# Antibody Fv variants against a DUF2188 domain-containing protein

The binder covered a patch of β-sheet and the loops around it on a DUF2188 domain-containing protein from Hyphomicrobiales. The strands presented tryptophan, leucine and isoleucine side chains, while the loops were more polar. Nothing here was measured at the bench: all structures and effects on binding were computed.

Target sequence: MATIERALNAHSLYWVKDEKGDRIGIVWGLDGHWRWTVGQADSREADSFEAAKAAVEAMLGERVRVRPRGARAAA

Starting Fv: VH: QVQLVQSGAEVKKPGASVKVSCKAFGYTFTGYYIHWVRQAPGQGLEWVGWINPNNGETNYAQKFQGRVTMTRDTSISTAYMELSRLRSDDTAVYYCARNRKVESGIDIWGQGTMVTVSS VL: DIQMTQSPSSVSASVGDRVTIACRASESIFELLNWYQQRPGKAPQLLIYAASNLASGVPSRFSGSGSGTDFTLTINSLQPEDFATYYCQQILEEPYTFGGGTKLEIK

This is the structural model for those sequences.
């Protein structure tokens, strides 16, 4: 099962990882605007984190688990 | 005024260690990562690592792993970078700089600390 | 590690010119690239974050563009105070590597 995990020093940047833990995409937000991609494609826009997650799931053809934060951004 | 103020210039011999301090003013110290970036004379910028002042977690570029230690003292809003087993090619200006999150950039930089390593 | 290549290494231009500086990543970094200006004898200052967003207080003559591997910084109507070295930095993953810099000299 692929996962979405927050990057260590980010608030709104998430890696999309495959079952082996390899990074296969990214979801990130800035100033309320979200972008996502899977593979080597250019980024696409989404209206929210949840919309970006749904788009990632559609691209992969599977549900994706959002993992708990591995490390917090500075408070 | 938001600023980072670094300790003064250091002259060291090969094999010694240096510890540079970086004191934060005008913002919540534990709310921002502190990065260390160095610049050899006439050269470009080289990322050394970061520390999360909230929990003390660090990440170092592999080139410095085993020689660099980043610490902080939250009671005085100060970050430290210690570089050991100095050699002449460690001669550089060392900057501390903050970011809140990687996607919004490193926005405030200290004035830099010149570290000179010479025999 | 992700290598960042800047071109040209130096450029000489006149006040009022339009200047472009290129930065290329060794693999896709999406839009996760910053630009910094460093005036002689000074610390770097953030100009552009996330490829195209101007940092606070940066004049509108500066702009950034690109995604994936190819990025540009553009300075419209060059001013005397723009004499500096410009660095790109990828912010996708540690080590957060910088480009080699582009020195802009005013004729």
């Amino acid at each position: 099962m692929a996962t979405i995990e927050r990057a260590l020093n980010a608030h709104s940047l998430y890696w999309v990882k495959d079952e082996k833990g390899d990074r296969i995409g990214i979801v990130w937000g800035l100033d309320g605007h979200w972008r996502w991609t899977v593979g080597q494609a250019d980024s696409r826009e989404a209206d929210s984190f949840e919309a970006a997650k749904a788009a990632v799931e559609a691209m992969l053809g599977e549900r994706v688990r959002v993992r708990p934060r591995g490390a917090r951004a500075a408070a | 005024q938001v600023q980072l103020v670094q300790s003064g210039a250091e002259v060291k011999k090969p094999g010694a260690s240096v510890k540079v301090s970086c004191k934060a003013f005008g913002y919540t110290f534990t709310g921002y990562y502190i990065h260390w970036v160095r610049q050899a004379p006439g050269q470009g910028l080289e990322w050394v690592g970061w520390i999360n002042p909230n929990n003390g977690e660090t990440n170092y570029a592999q080139k410095f792993q085993g020689r660099v230690t980043m610490t902080r003292d939250t009671s005085i809003s100060t970050a430290y970078m210690e570089l050991s087993r100095l050699r002449s090619d460690d001669t550089a200006v060392y900057y501390c700089a903050r970011n809140r999150k990687v996607e919004s950039g490193i926005d405030i930089w200290g004035q830099g600390t010149m570290v000179t390593v010479s025999s | 590690d992700i290598q960042m290549t800047q071109s040209p290494s130096s450029v000489s231009a006149s006040v009022g010119d339009r200047v472009t500086i290129a930065c290329r990543a060794s693999e896709s970094i999406f839009e996760l690239l910053n630009w910094y200006q460093q005036r002689p004898g000074k610390a770097p200052q953030l100009l552009i974050y996330a490829a195209s967003n101007l940092a606070s207080g940066v004049p509108s003559r500066f702009s950034g563009s690109g995604s994936g591997t190819d990025f540009t910084l553009t300075i419209n109507s060059l001013q005397p105070e723009d004499f500096a070295t410009y660095y790109c930095q990828q912010i996708l993953e540690e080590p957060y590597t910088f480009g080699g810099g582009t020195k802009l000299e005013i004729k």

Binder residues carry the prefix H: (heavy chain) or L: (light chain), and target residues have none. Numbering is sequential along each chain.

In the starting model, the light chain lay across the strands and the heavy chain mainly met the target loop from Leu8 to Ser12. Each round made one substitution in the parent sequence, meaning the best design up to that point, and was judged against it.

## 1. L:L92K

L:L92K, in CDR-L3, was predicted to be deleterious. The leucine had rested against Trp15 on a target strand, whereas the lysine variant could not be placed reliably on the target. A charged side chain probably suited this aromatic surface less well than a hydrophobic one. Leucine was retained.

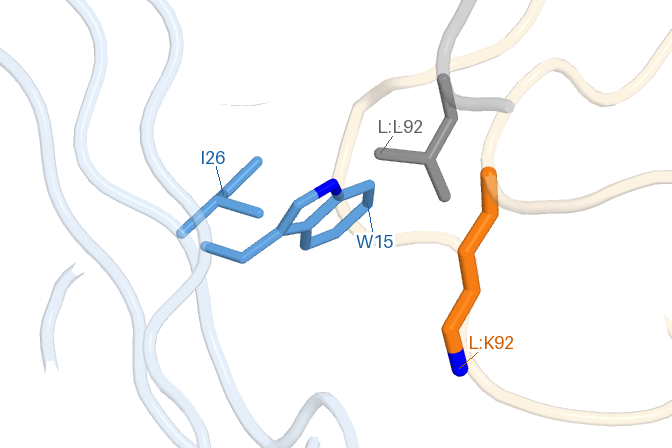
L:L92K is shown with the old side chain in gray, the new one in orange, and target Trp15 and Ile26 in blue. Here and below, any dashes link polar atoms that lie close in one sampled model; the text counts only contacts that most of the models share.

## 2. H:E57A

The CDR-H2 substitution H:E57A came out behind in the prediction and was dropped. The glutamate had only grazed target Ala71, yet the alanine variant gave no dependable binding pose. So faint a contact did not explain the result, although the loss of negative charge may have mattered.

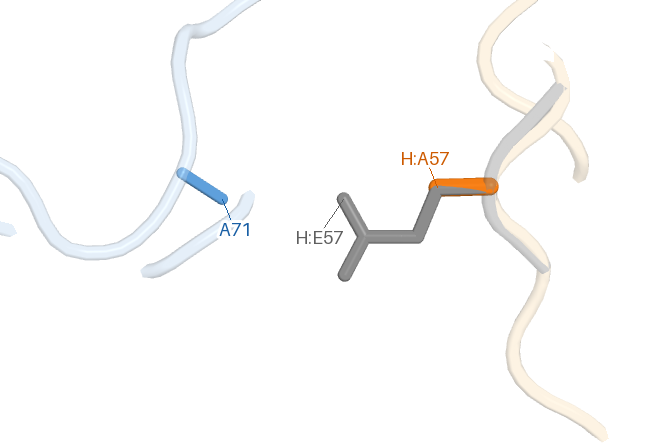
H:E57A is laid onto the parent's pose beside target Ala71.

## 3. H:N99Q

H:N99Q, in CDR-H3, was expected to help greatly, and the variant became the parent sequence. Neither amide side chain held a steady contact with the target, but the pose shifted. L:Phe30 gained packing against Gly25 and Ala41, and L:Glu31 came near the like charge of Asp42. Meanwhile, H:Arg100 left His11, and H:Val102 lost its packing and main-chain hydrogen bond with Asn9. The extra methylene seems to have acted indirectly, perhaps by changing how CDR-H3 seated the Fv.

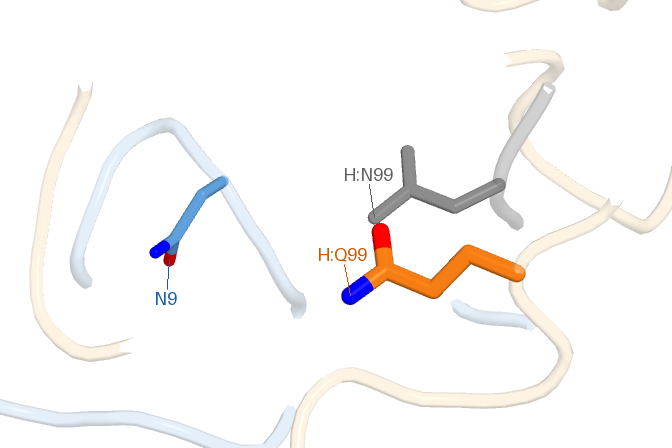
H:N99Q is shown with target Asn9.

## 4. L:I91D

In CDR-L3, L:I91D came out far ahead in the prediction and was carried forward. Isoleucine had made no lasting target contact, while aspartate hydrogen-bonded through its backbone to His11. The heavy chain gained as well: H:Trp50 packed against Ala10, H:Gln99 bonded to the Ala10 backbone, and H:Arg100 formed a salt bridge with Asp31. Since the new bond at L:Asp91 used the main chain, the small polar side chain may have worked by letting the binder settle against this polar loop.

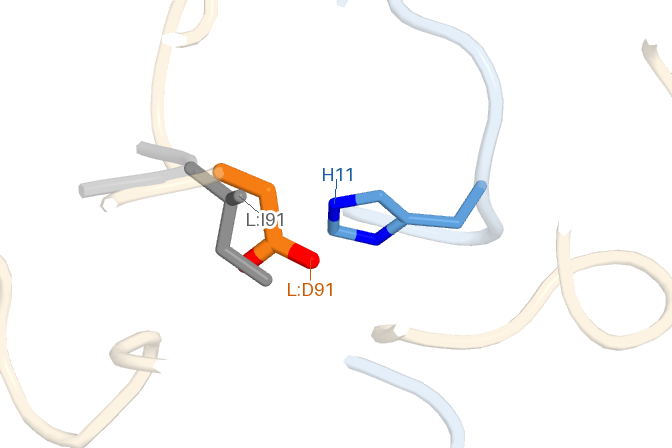
L:I91D is shown with target His11.

## 5. H:W50A

The prediction for H:W50A, in CDR-H2, was deleterious, so tryptophan stayed. Its ring had lain against Ala10, and alanine kept no stable hold on the target. The pose moved, separating H:Gln99 from Ala10 and breaking a main-chain hydrogen bond between H:Val102 and Ser12. New contacts to Asn9 from H:Tyr33 and L:Glu94 evidently did not compensate. An aromatic ring here probably helped to position the target loop.

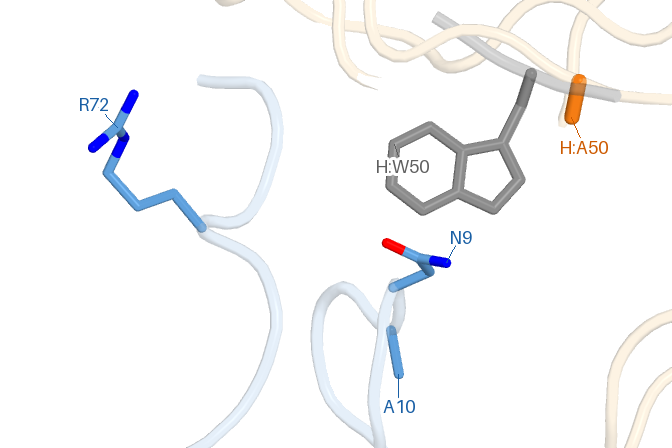
H:W50A is shown with target Asn9, Ala10 and Arg72.

## 6. L:D91L

L:D91L was expected to hurt, and the parent sequence kept its aspartate. Leucine lost the backbone hydrogen bond to His11 and found no steady partner, while H:Trp50 and H:Gln99 both lost hold of Ala10. It thus resembled the earlier isoleucine, suggesting that a branched hydrophobic side chain fitted this CDR-L3 position poorly.

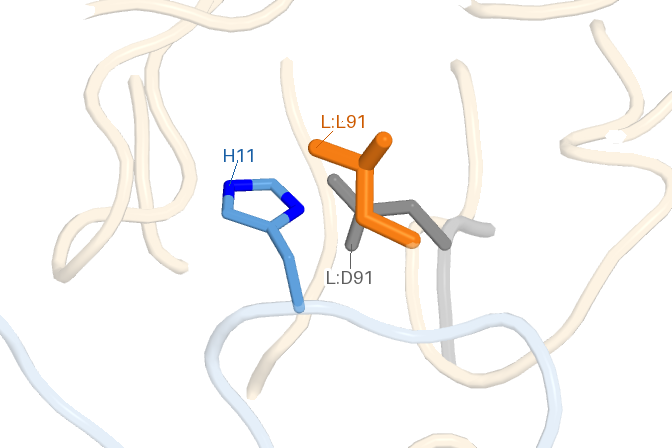
L:D91L appears beside target His11.

## 7. H:E57L

With H:E57L, the design fell far behind in the prediction, and the substitution was discarded. By this round, the CDR-H2 glutamate was forming salt bridges with target Arg69 and Arg72. The leucine variant yielded no trustworthy pose. Taken with the alanine result, this suggested that an acidic side chain suited the target's arginine-rich C-terminal stretch better than a nonpolar one.

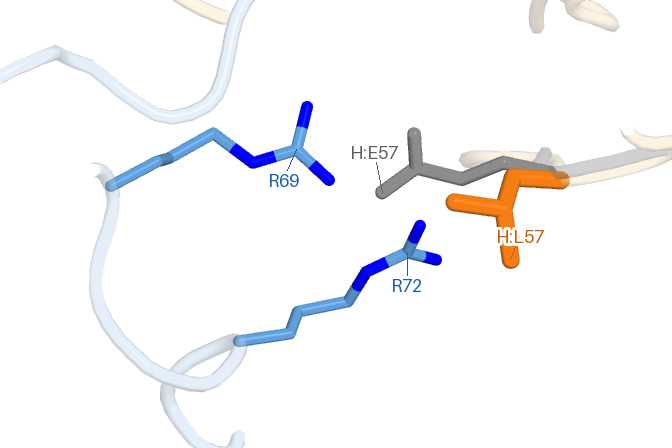
H:E57L is overlaid on the parent's pose with target Arg69 and Arg72.

## 8. H:V102N

The CDR-H3 substitution H:V102N was predicted to be beneficial and entered the parent sequence. Asparagine preserved valine's backbone-to-backbone hydrogen bond with Ser12 and added a bond from its own backbone to that serine. Elsewhere, H:Glu103 met Asp31, L:Leu92 met Leu13, and the L:Asp91 backbone bonded to Asn9. H:Gln99 gave up its hydrogen bond to Ala10, and L:Glu31 its packing against Ser43. A small polar residue may have sat more comfortably by this loop than the β-branched, hydrophobic valine.

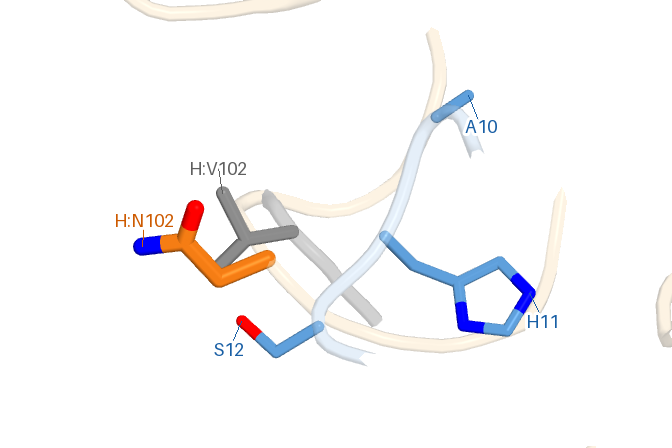
H:V102N is shown with target Ala10, His11 and Ser12.

## 9. L:A50I

L:A50I, in CDR-L2, was expected to hurt badly and was not kept. Isoleucine touched Trp28 and Leu30, as alanine had, but L:Phe30 lost its packing against Trp15 and Gly25. The likely reason was crowding: extra bulk in a snug site could have propped the light chain away from the sheet.

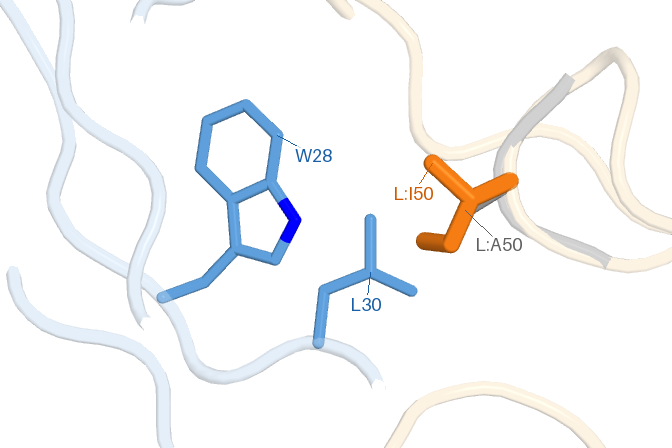
L:A50I is shown with target Trp28 and Leu30.

## 10. H:Y33H

In CDR-H1, H:Y33H was predicted to be neutral, leaving the parent sequence unchanged. Histidine took over tyrosine's packing against Ala10, although H:Glu103 no longer packed against Asp31. Either ring appeared sufficient to cover the small alanine side chain.

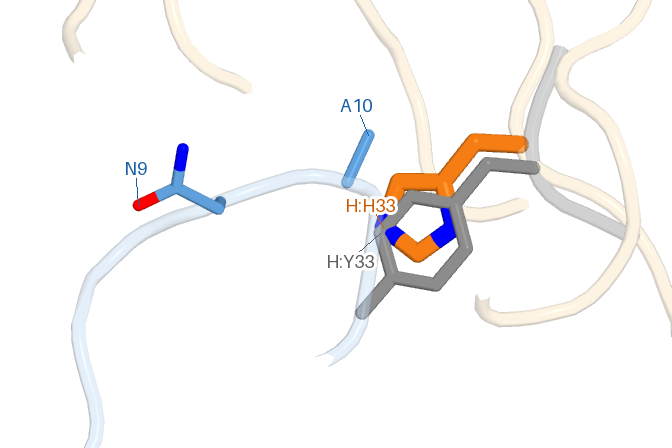
H:Y33H is shown with target Asn9 and Ala10.

## 11. L:E94D

L:E94D came out level in the prediction and was not adopted. The CDR-L3 glutamate had leaned on Leu8, whereas the shorter aspartate had no consistent target contact. That packing apparently contributed little.

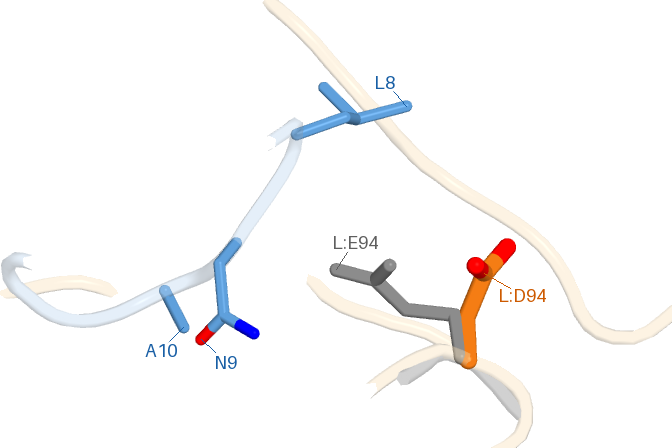
L:E94D is shown with target Leu8, Asn9 and Ala10.

## 12. H:E57D

H:E57D was expected neither to help nor to hurt, and glutamate remained. Its salt bridge with Arg69 gave way to a glancing contact between aspartate and Arg72. Because alanine and leucine had both fared worse, negative charge near the arginines seemed more important than any particular salt bridge.

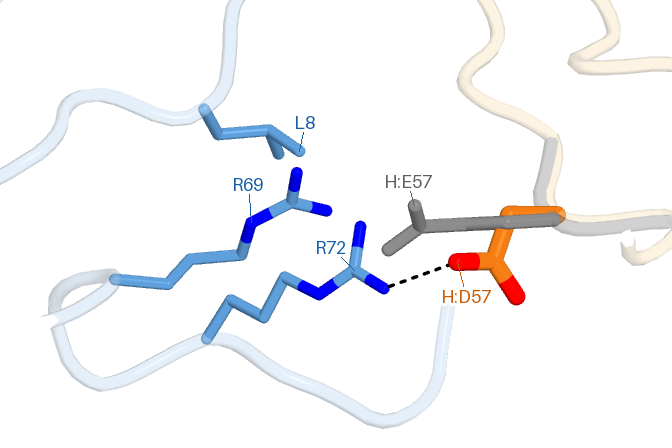
H:E57D is shown with target Leu8, Arg69 and Arg72.

## 13. H:N59S

The predicted effect of H:N59S, in CDR-H2, was neutral, so the parent sequence stood. Asparagine and serine each only brushed Leu8, which suggested a peripheral position with room for either small polar residue.

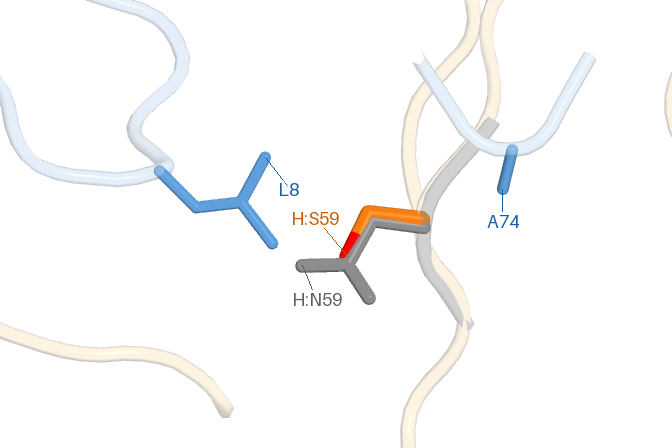
H:N59S is shown with target Leu8 and Ala74.

## 14. H:N102S

H:N102S finished about even with the parent sequence in the prediction, and asparagine was kept. Serine maintained the backbone-to-backbone hydrogen bond with Ser12 but lacked the additional bond seen in round 8. Asparagine's advantage over valine therefore probably owed more to polarity or shape than to that bond.

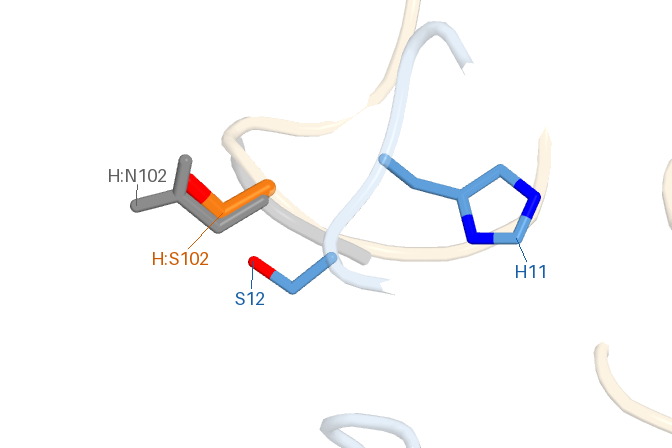
H:N102S is shown with target His11 and Ser12.

## 15. L:E94T

L:E94T was predicted to be neutral and was set aside. Threonine merely skimmed Leu8, where glutamate had packed. L:Leu32 replaced L:Leu92 against Leu13, and the L:Asp91 backbone lost its bond to Asn9. Neither length nor charge seemed essential at this CDR-L3 position.

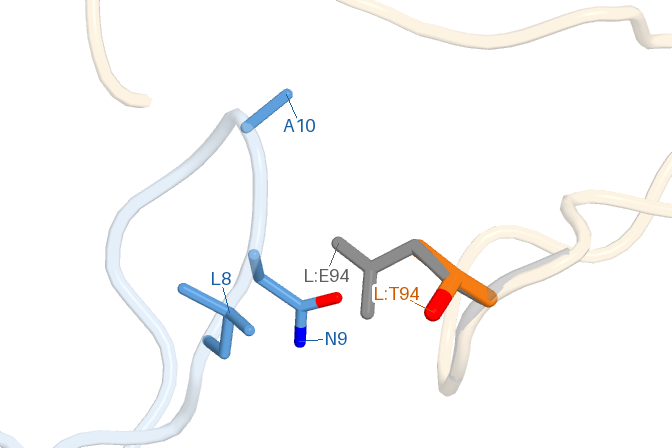
L:E94T appears with target Leu8, Asn9 and Ala10.

## 16. H:W50Y

H:W50Y was expected to make little difference, and tryptophan stayed in place. Tyrosine held on to Ala10 but lost the packing against Leu8. Among other adjustments, H:Gln99 regained its bond to the Ala10 backbone, and H:Glu103 traded packing against Asp31 and a bond to Gly32 for contact with Gly29. Set beside the alanine result, this implied that a smaller aromatic ring could still support the target loop.

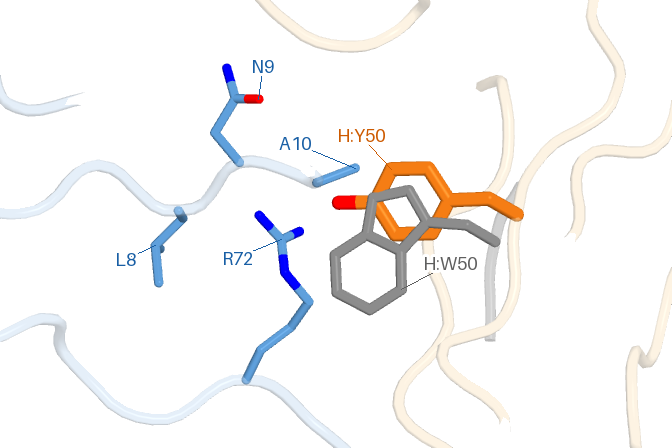
H:W50Y is shown with target Leu8, Asn9, Ala10 and Arg72.

## The resulting design

The best design was the parent sequence established in round 8, carrying H:N99Q/H:V102N/L:I91D. It came out far ahead of the starting Fv in the prediction, and its interface was modelled with confidence.

Final Fv: VH: QVQLVQSGAEVKKPGASVKVSCKAFGYTFTGYYIHWVRQAPGQGLEWVGWINPNNGETNYAQKFQGRVTMTRDTSISTAYMELSRLRSDDTAVYYCARQRKNESGIDIWGQGTMVTVSS VL: DIQMTQSPSSVSASVGDRVTIACRASESIFELLNWYQQRPGKAPQLLIYAASNLASGVPSRFSGSGSGTDFTLTINSLQPEDFATYYCQQDLEEPYTFGGGTKLEIK

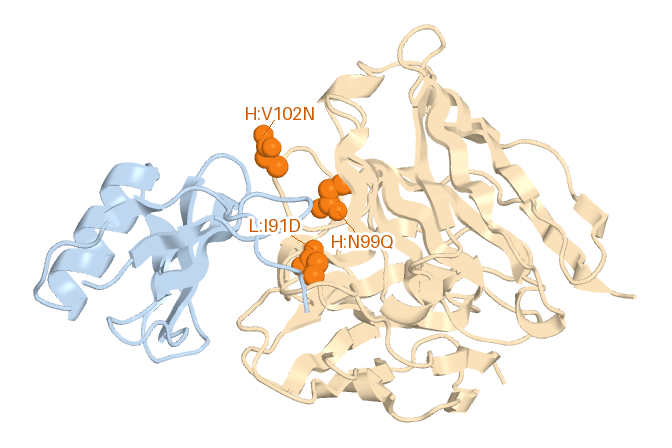
The whole final complex is shown with the target in pale blue, the binder in pale orange, and the side chains that differ from the start as orange spheres.

## What the predictions favored

On the target's strands, the predictions favored close hydrophobic packing by the light chain: leucine at L:92 against Leu13 and Trp15, and a small alanine at L:50 against Trp28 and Leu30. L:Phe30 also spread across the sheet and L:Glu93 paired with Arg23, but neither was varied.

Along the target loop from Leu8 to Ser12, the preferred residues were aspartate at L:91, glutamine at H:99, and asparagine or serine at H:102. Many hydrogen bonds there involved backbone atoms, so these side chains may have mattered mainly for how the loops fitted together. Ala10 was best met by an aromatic residue at H:50, either tryptophan or tyrosine. Near the target's C-terminal arginines, either glutamate or aspartate served at H:57. Positions H:33, H:59 and L:94 tolerated the substitutions tried.

The choices to avoid, on these predictions, were lysine at L:92, added bulk at L:50, branched hydrophobic residues at L:91 or H:102, removal of the ring at H:50, and a nonpolar residue at H:57.